Student: The target is a FimD/PapC C-terminal domain-containing protein from Enterobacteriaceae.

Target sequence: MKFNTNKGTPVLIATSFGGENLPFGAEVLDENNTSIGVVNQTGAIYARVKEDKGTLLVKWGNSTDASCKVNYMLAPTKSDAQTSHIQQFTSPCLPVQGPITKGPNTELASAQ

Starting nanobody: EVQLVESGGGLVQAGGSLRLSCVASGINVGDYDLAWYRQPPGNERDWVATIFLDVILYADSVKGRFTVSRDNAKNTLYLQMNSLEPEDTATYYCWDYNDYIWGQGTLVTVSS

A model of the two together, with the target as the first chain:
């Protein structure tokens, strides 16, 4: 045994922010603000994730206007002979609303 | 324990070349997702290049001038920097996407 690593699952996520490609080289952070990936030339996310689901922060600046969030959930793919080296899927990158939300009476809460 | 140690920085005139090294221990550089970042004095960290699986990506500001390579026998990631410009002045860091480890950095100063 050469290395005892949990390298996580490599993903390639097709995404966009408001219909635009993410900036090439944008940093992809996990929920602990760890850099786990980068945006490629086509605006897709290359990352290696250690959970089956979560939220990625894509950041290309210091303001909330220079970031967006991508949710992901990996499909179960364990039982096959075809070795998948990278899981590919689509998930939109959504605006980061910051700590000031719509307050306790959000649109969904109002519908209740 | 994973460790990354950068070296090869120094003072160079514009138009010159340097090769940076990132010597790894506790991982095999041939199997890991790694990056070069740089931090110019008084500024935020900038992405330089990433090797992810078998794909190498370069920031537009360095493409055609910088080349990433690996030497598995020496367990070393290299950054060959040609046609250096004063804007390339920064502390250069190696990053391990899989183990979340930064190196200590090596300073490159490009004078005009």
């Amino acid at each position: 045994m050469k290395f005892n690593t949990n390298k996580g699952t490599p993903v390639l996520i097709a995404t966009s922010f408001g219909g635009e490609n993410l900036p090439f080289g944008a940093e992809v952070l996990d929920e602990n603000n760890t850099s786990i990936g980068v945006v490629n030339q086509t605006g897709a996310i290359y990352a290696r994730v250690k959970e089956d689901k979560g939220t990625l922060l894509v950041k290309w600046g210091n303001s909330t206007d220079a970031s967006c969030k991508v949710n992901y959930m990996l499909a179960p793919t364990k039982s096959d002979a075809q070795t998948s080296h990278i899981q590919q899927f689509t998930s939109p990158c959504l605006p980061v609303q910051g700590p000031i939300t719509k307050g306790p009476n959000t649109e969904l809460a109002s519908a209740q | 324990e994973v460790q990354l140690v950068e070296s090869g920085g120094g003072l160079v005139q514009a138009g010159g070349s340097l090769r940076l090294s990132c010597v790894a221990s506790g991982i095999n550089v041939g199997d890991y997702d790694l990056a070069w970042y740089r931090q110019p004095p008084g500024n935020e960290r900038d992405w330089v290049a990433t090797i992810f699986l078998d794909v190498i990506l370069y920031a537009d500001s360095v493409k055609g001038r910088f080349t990433v390579s690996r030497d598995n026998a020496k367990n070393t990631l290299y950054l060959q920097m040609n046609s250096l410009e004063p804007e390339d002045t920064a502390t250069y860091y190696c990053w391990d996407y899989n183990d979340y480890i930064w190196g200590q950095g090596t300073l490159v100063t490009v004078s005009s």

Tutor: Every structure and binding outcome here comes from a model, and none is measured.

Student: Numbering sequentially along each chain, the first candidate changes the binder's G to S at position 26, N to Q at position 28 and T to R at position 50. Does that weaken or strengthen its grip?

Tutor: It greatly weakens the predicted grip, leaving no reliable pose. In CDR1, G26 and N28 only graze the target, while T50 in CDR2 rests against target V38. A long, charged arginine may fit poorly there, though its effect isn't isolated.

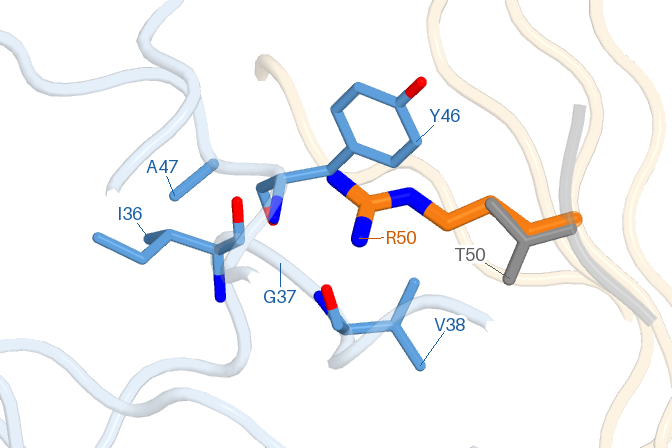
T to R at position 50 near target G37, V38 and Y46, with the old side chain gray, the new one orange and target residues blue. Here and below, any dashes link polar atoms that lie close in one sampled model; the text counts only contacts that most of the models share.

Student: If we introduce G to A at position 26, Y to T at position 32 and W to R at position 95, should the binder improve?

Tutor: No, expect a steep decline. Binder Y32 hydrogen-bonds to target T5, and W95 in CDR3 lies against target T34 and S35, hydrogen-bonding to the S35 backbone. Replacing both rings may remove too much support, and the model cannot place this candidate with confidence.

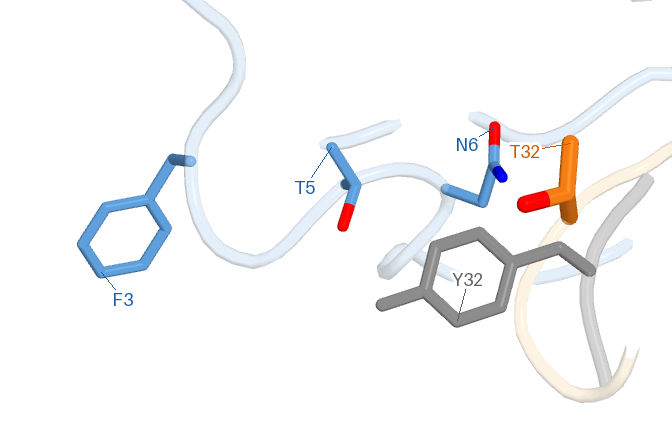
Y to T at position 32, beside target F3, T5 and N6.

Student: Is binding impaired by Y to E at position 32 alone?

Tutor: Not at all; predicted binding is enhanced, and this becomes the current lead. The tyrosine's contacts with target T5 disappear, and glutamate only brushes target K7. An acid near that lysine may be favorable, but the contacts don't fully explain the gain.

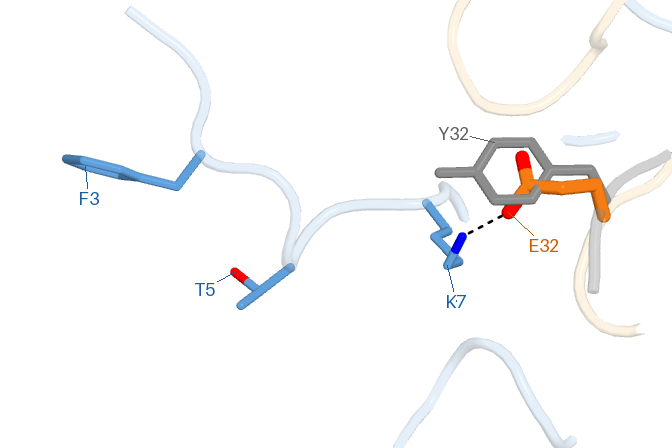
Y to E at position 32, with target F3, T5 and K7.

Student: Quick check on D to N at position 31, D to W at position 33 and D to T at position 99: gain, loss or wash?

Tutor: A large predicted loss, with no dependable pose. Binder D31 and D99 make only glancing contact, but D33 in CDR1 forms a salt bridge with target R48. Tryptophan cannot supply that charge pairing, which makes it the likeliest cause.

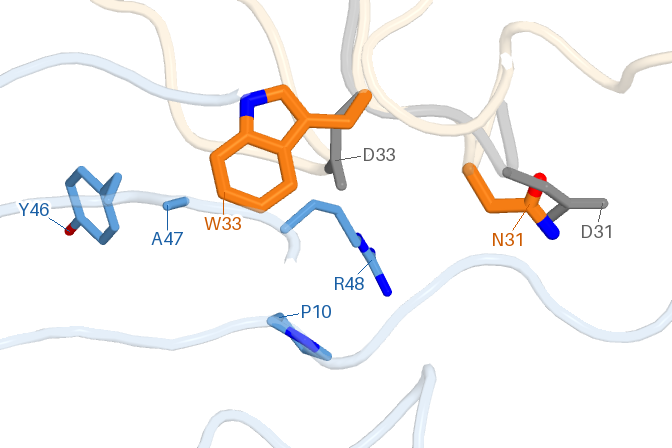
D to W at position 33 and D to N at position 31, with target Y46, A47 and R48.

Student: True or false: N to D at position 28, L to M at position 57 and Y to R at position 100 would outperform the current lead.

Tutor: True, the candidate is predicted to bind better, and all three mutations carry forward. Binder D28 gains a salt bridge to target K2, where asparagine has no lasting contact. M57 in CDR2 keeps leucine's contacts with target F24, N40 and Y46 and adds V38. R100 in CDR3 lies along target T34, I36 and K50 as tyrosine does, adding a salt bridge to target D30 and a hydrogen bond to the target's R48 backbone. The new charge pairs plausibly outweigh having arginine near the positive target K50.

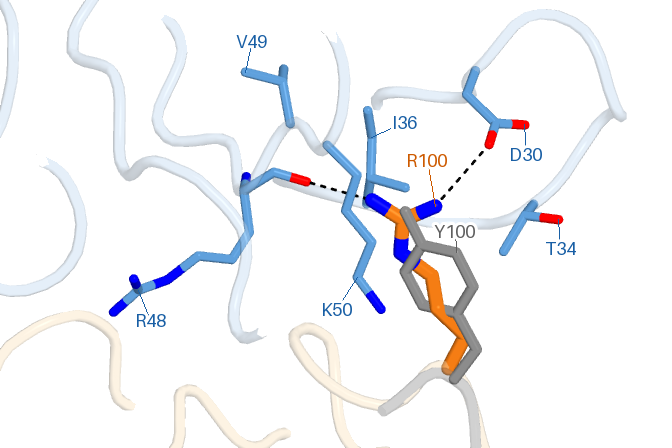
Y to R at position 100, among target D30, T34, I36, R48 and K50.

Student: Do G to L at position 26, T to N at position 50 and F to Y at position 52 weaken or strengthen the grip?

Tutor: They weaken it sharply in the model, and the pose becomes uncertain. Binder G26 has no stable contact, but T50 meets target V38, and F52 in CDR2 nestles among target P10, Y46, A47 and R48. Extra polar groups may be costly to bury on this largely nonpolar patch.

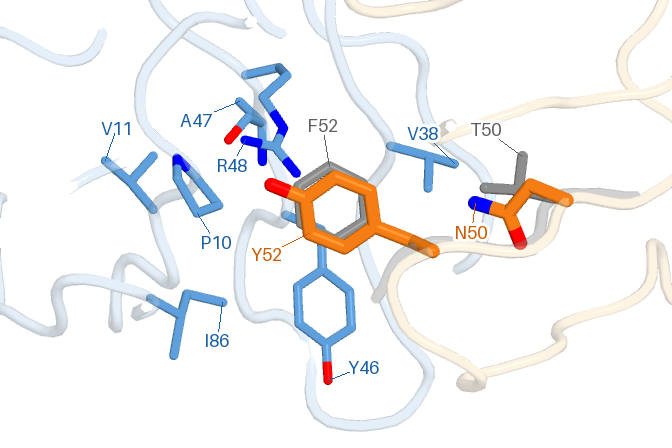
F to Y at position 52 and T to N at position 50, with target P10, V38 and Y46.

Student: With F to G at position 52, V to I at position 55 and Y to H at position 97, should we expect improvement?

Tutor: No, expect a severe decline, without a trustworthy pose. Glycine removes the binder's F52 ring entirely, and histidine is smaller than Y97, which covers target S35, I36 and G37 from CDR3. Lost packing seems likelier to matter than the change at binder V55, which hardly reaches target Y46.

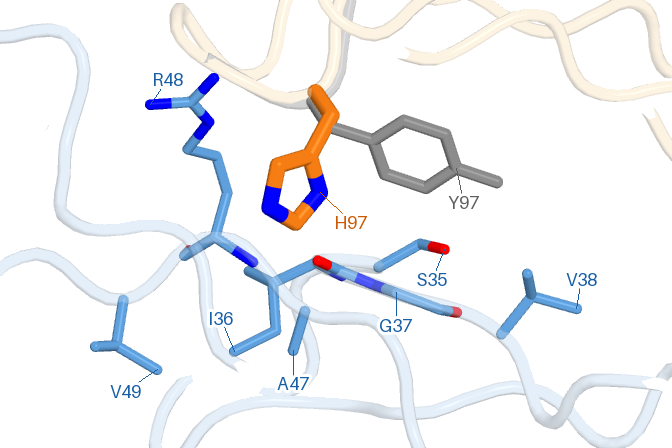
Y to H at position 97, beside target S35, I36 and G37.

Student: Is binding impaired by D to E at position 33, Y to F at position 97 and R to S at position 100?

Tutor: Yes, predicted binding is badly impaired, and no clear pose emerges. Serine cannot reproduce arginine's bridge to target D30. The other mutations look mild, but a longer acid could misalign with target R48, and phenylalanine lacks tyrosine's hydroxyl. Any of them could contribute.

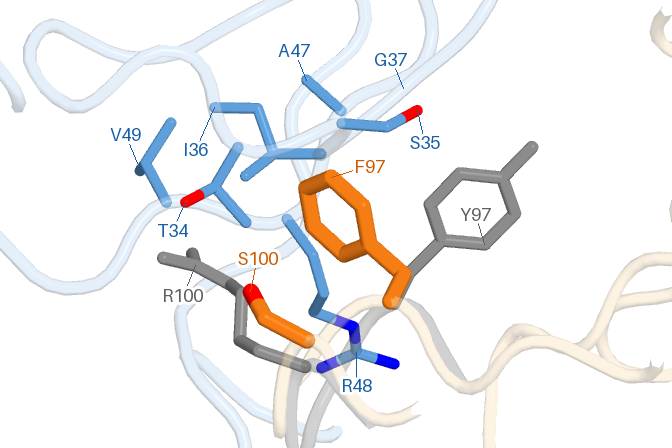
Y to F at position 97 and R to S at position 100, with target T34, S35, I36 and R48.

Student: Gain, loss or wash for F to W at position 52, Y to M at position 97 and N to L at position 98?

Tutor: A heavy computed loss, with the placement unresolved. Binder N98 touches target K7 and R48, and its backbone hydrogen-bonds to target K50. Leucine may suit those charged neighbors poorly, while the other mutations enlarge one packing ring and remove another.

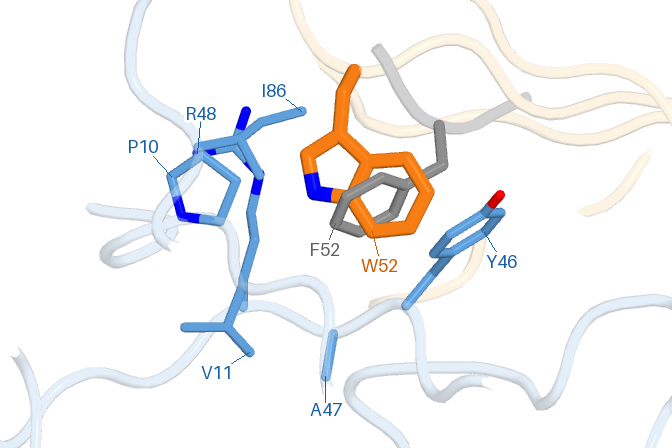
F to W at position 52, among target P10, Y46, A47 and R48.

Student: True or false: I to L at position 56 would beat the current lead.

Tutor: False, they are predicted to roughly tie, so isoleucine stays. Neither side chain at this CDR2 position holds a contact with the target. Elsewhere, binder D28 stops packing against target K2, suggesting that this packing matters little.

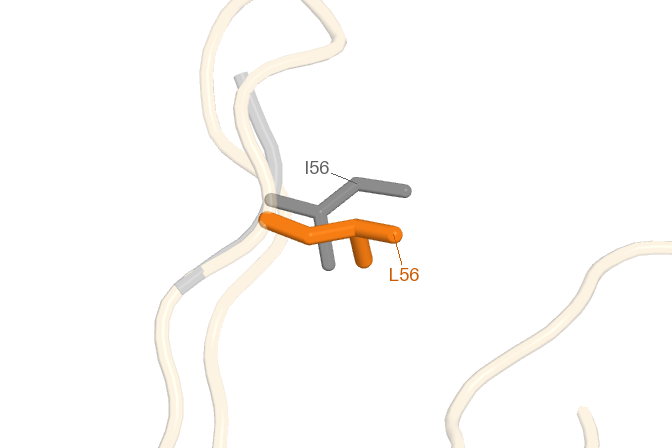
I to L at position 56, with no target residue close enough to draw.

Student: Would D to Q at position 28, D to W at position 33 and R to K at position 100 loosen or tighten the grip?

Tutor: Loosen it greatly, according to the model, which finds no convincing pose. The original residues form salt bridges with target K2, R48 and D30, respectively. Both acids are removed, and lysine keeps arginine's charge without its reach or hydrogen-bonding geometry, so disrupted charge pairing is a reasonable explanation.

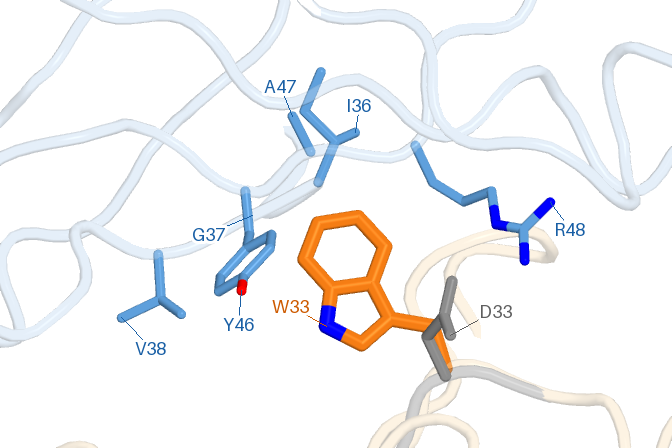
D to W at position 33, near target V38, Y46 and R48.

Student: If we introduce M to L at position 57, should the binder improve?

Tutor: No, expect no meaningful change, and methionine stays. Leucine keeps target F24, N40 and Y46 but loses V38. Elsewhere, binder D31 and N98 gain hydrogen bonds and V55 settles against target Y46. This reversal suggests that the earlier gain owes more to position 28, position 100 or both.

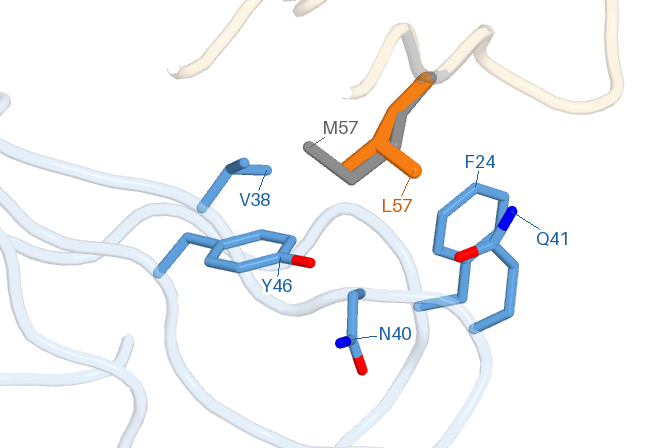
M to L at position 57, with target F24, V38, N40 and Y46.

Student: Is binding impaired by T to W at position 50, F to L at position 52 and Y to V at position 97?

Tutor: Yes, severely in the prediction, with no credible pose. Tryptophan may crowd target V38, where threonine fits. Leucine and valine are hydrophobic, but probably cannot cover the target around Y46 and I36 as the broad rings do.

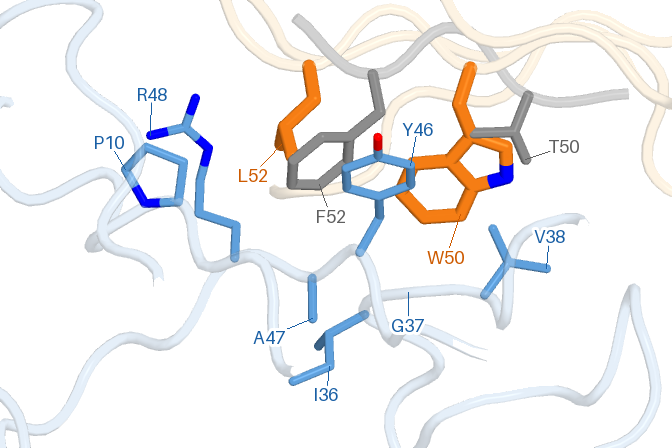
F to L at position 52 and T to W at position 50, with target P10, V38 and Y46.

Student: Quick check on E to D at position 32, L to F at position 34 and D to G at position 54: gain, loss or wash?

Tutor: A predicted gain, making this the current lead. By now binder E32 forms a salt bridge with target K7, and aspartate keeps it with less packing. Positions 34 in CDR1 and 54 in CDR2 have no persistent target contact before or after. Binder D28 and M57 lose packing against target K2 and V38, and framework Y37 loses a hydrogen bond to target S35. The contacts don't explain this improvement.

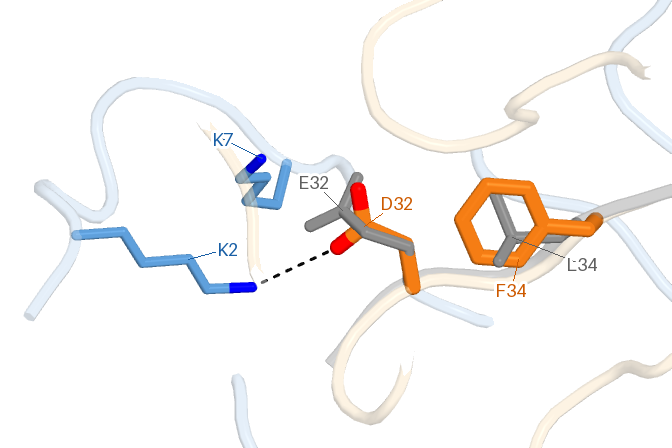
E to D at position 32 and L to F at position 34, with target K2 and K7.

Student: True or false: W to T at position 95 would outperform the current lead.

Tutor: False, it is predicted to fall far behind, with no settled pose. Here a single mutation is responsible. Threonine is probably too small to replace tryptophan's packing against target T34 and S35 or reach the S35 backbone for a hydrogen bond.

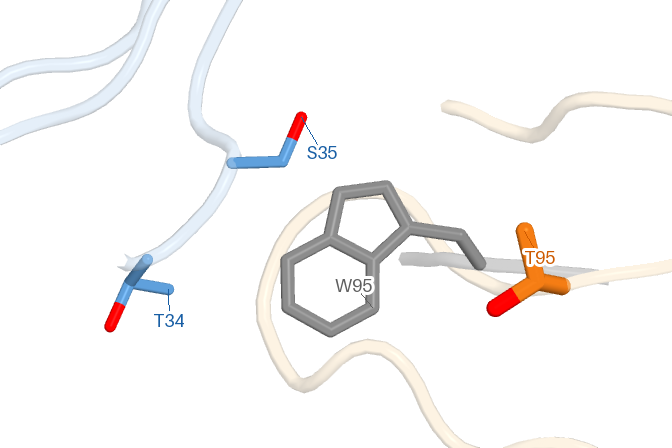
W to T at position 95, beside target T34 and S35.

Student: Do M to F at position 57, N to E at position 98 and R to K at position 100 weaken or strengthen the grip?

Tutor: The modelled grip is much weaker, and the pose is in doubt. A rigid ring may fit near target F24 less well than methionine or leucine, and lysine may miss arginine's hydrogen bond. Glutamate looks attractive beside target K7 and R48, but its own effect cannot be separated.

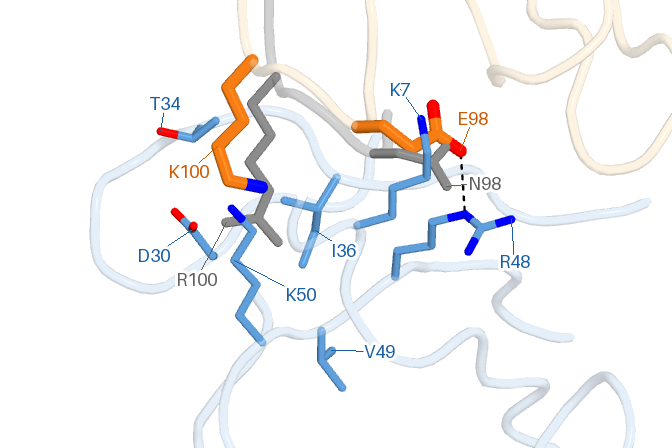
R to K at position 100 and N to E at position 98, with target K7, D30, R48 and K50.

Student: Should we expect improvement from D to N at position 33, Y to F at position 97 and D to R at position 99?

Tutor: No, expect a large decline and no reliable placement. In the current lead, D33 pairs with target R48 and D99 in CDR3 with target K7. Neutralizing one acid and reversing the other probably undoes both attractions. The cost of losing the binder's Y97 hydroxyl remains unknown.

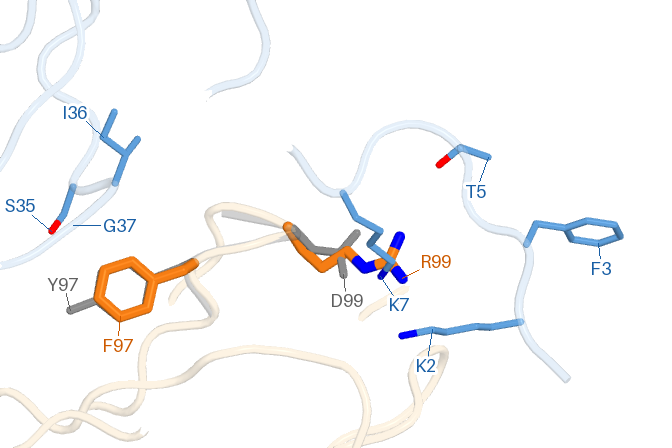
Y to F at position 97 and D to R at position 99, with target K7, S35, I36 and G37.

Student: Is binding impaired by T to E at position 50, F to W at position 52 and W to Q at position 95?

Tutor: Yes, the model predicts a major impairment and cannot settle on a pose. Losing binder W95 might be enough, while a charge beside target V38 and a larger ring near target P10 could add to the cost.

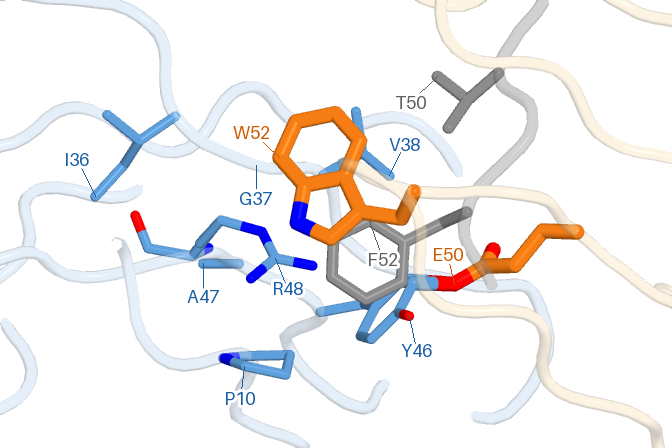
F to W at position 52 and T to E at position 50, with target P10, V38, Y46 and R48.

Student: Which design is best overall?

Tutor: The current lead, which is predicted to bind far better than the start. It carries N to D at position 28, Y to D at position 32, L to F at position 34, D to G at position 54, L to M at position 57 and Y to R at position 100.

Final sequence: EVQLVESGGGLVQAGGSLRLSCVASGIDVGDDDFAWYRQPPGNERDWVATIFLGVIMYADSVKGRFTVSRDNAKNTLYLQMNSLEPEDTATYYCWDYNDRIWGQGTLVTVSS

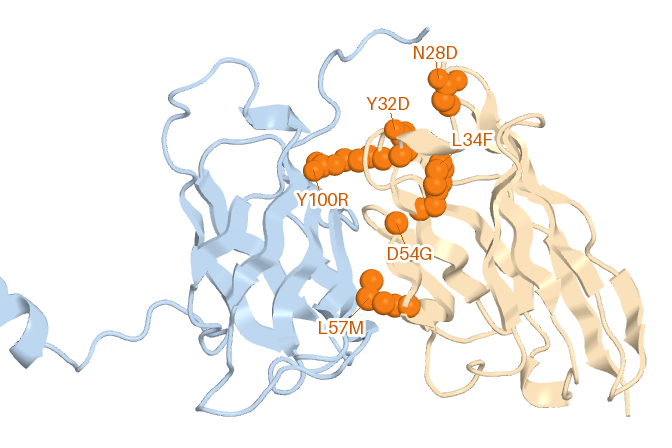
The whole final complex, with the target pale blue, the binder pale orange and side chains that differ from the start as orange spheres.

Student: What does this target want from a binder?

Tutor: The predictions favor aromatic packing supported by matched charges. Binder W95 on target T34 and S35 has the clearest evidence. F52 against target P10 and Y46 through R48, and Y97 along target S35 through G37, also look worth keeping, though they change only alongside other mutations. Binder W47 on target F24, G25 and V38, and binder L53 on target P10 and I86, add packing but are never varied. Position 50 appears to suit a small threonine, while 57 accepts methionine or leucine.

For charge, the favored design puts acids at 32 and 99 facing target K7, aspartate at 33 facing target R48, and arginines at 100 and framework position 45 facing target D30 and E27, respectively. The predictions discourage shrinking W95 and, less directly, breaking the charge pairs at 33, 99 and 100, putting bulk or charge at 50, or reshaping the rings at 52 and 97.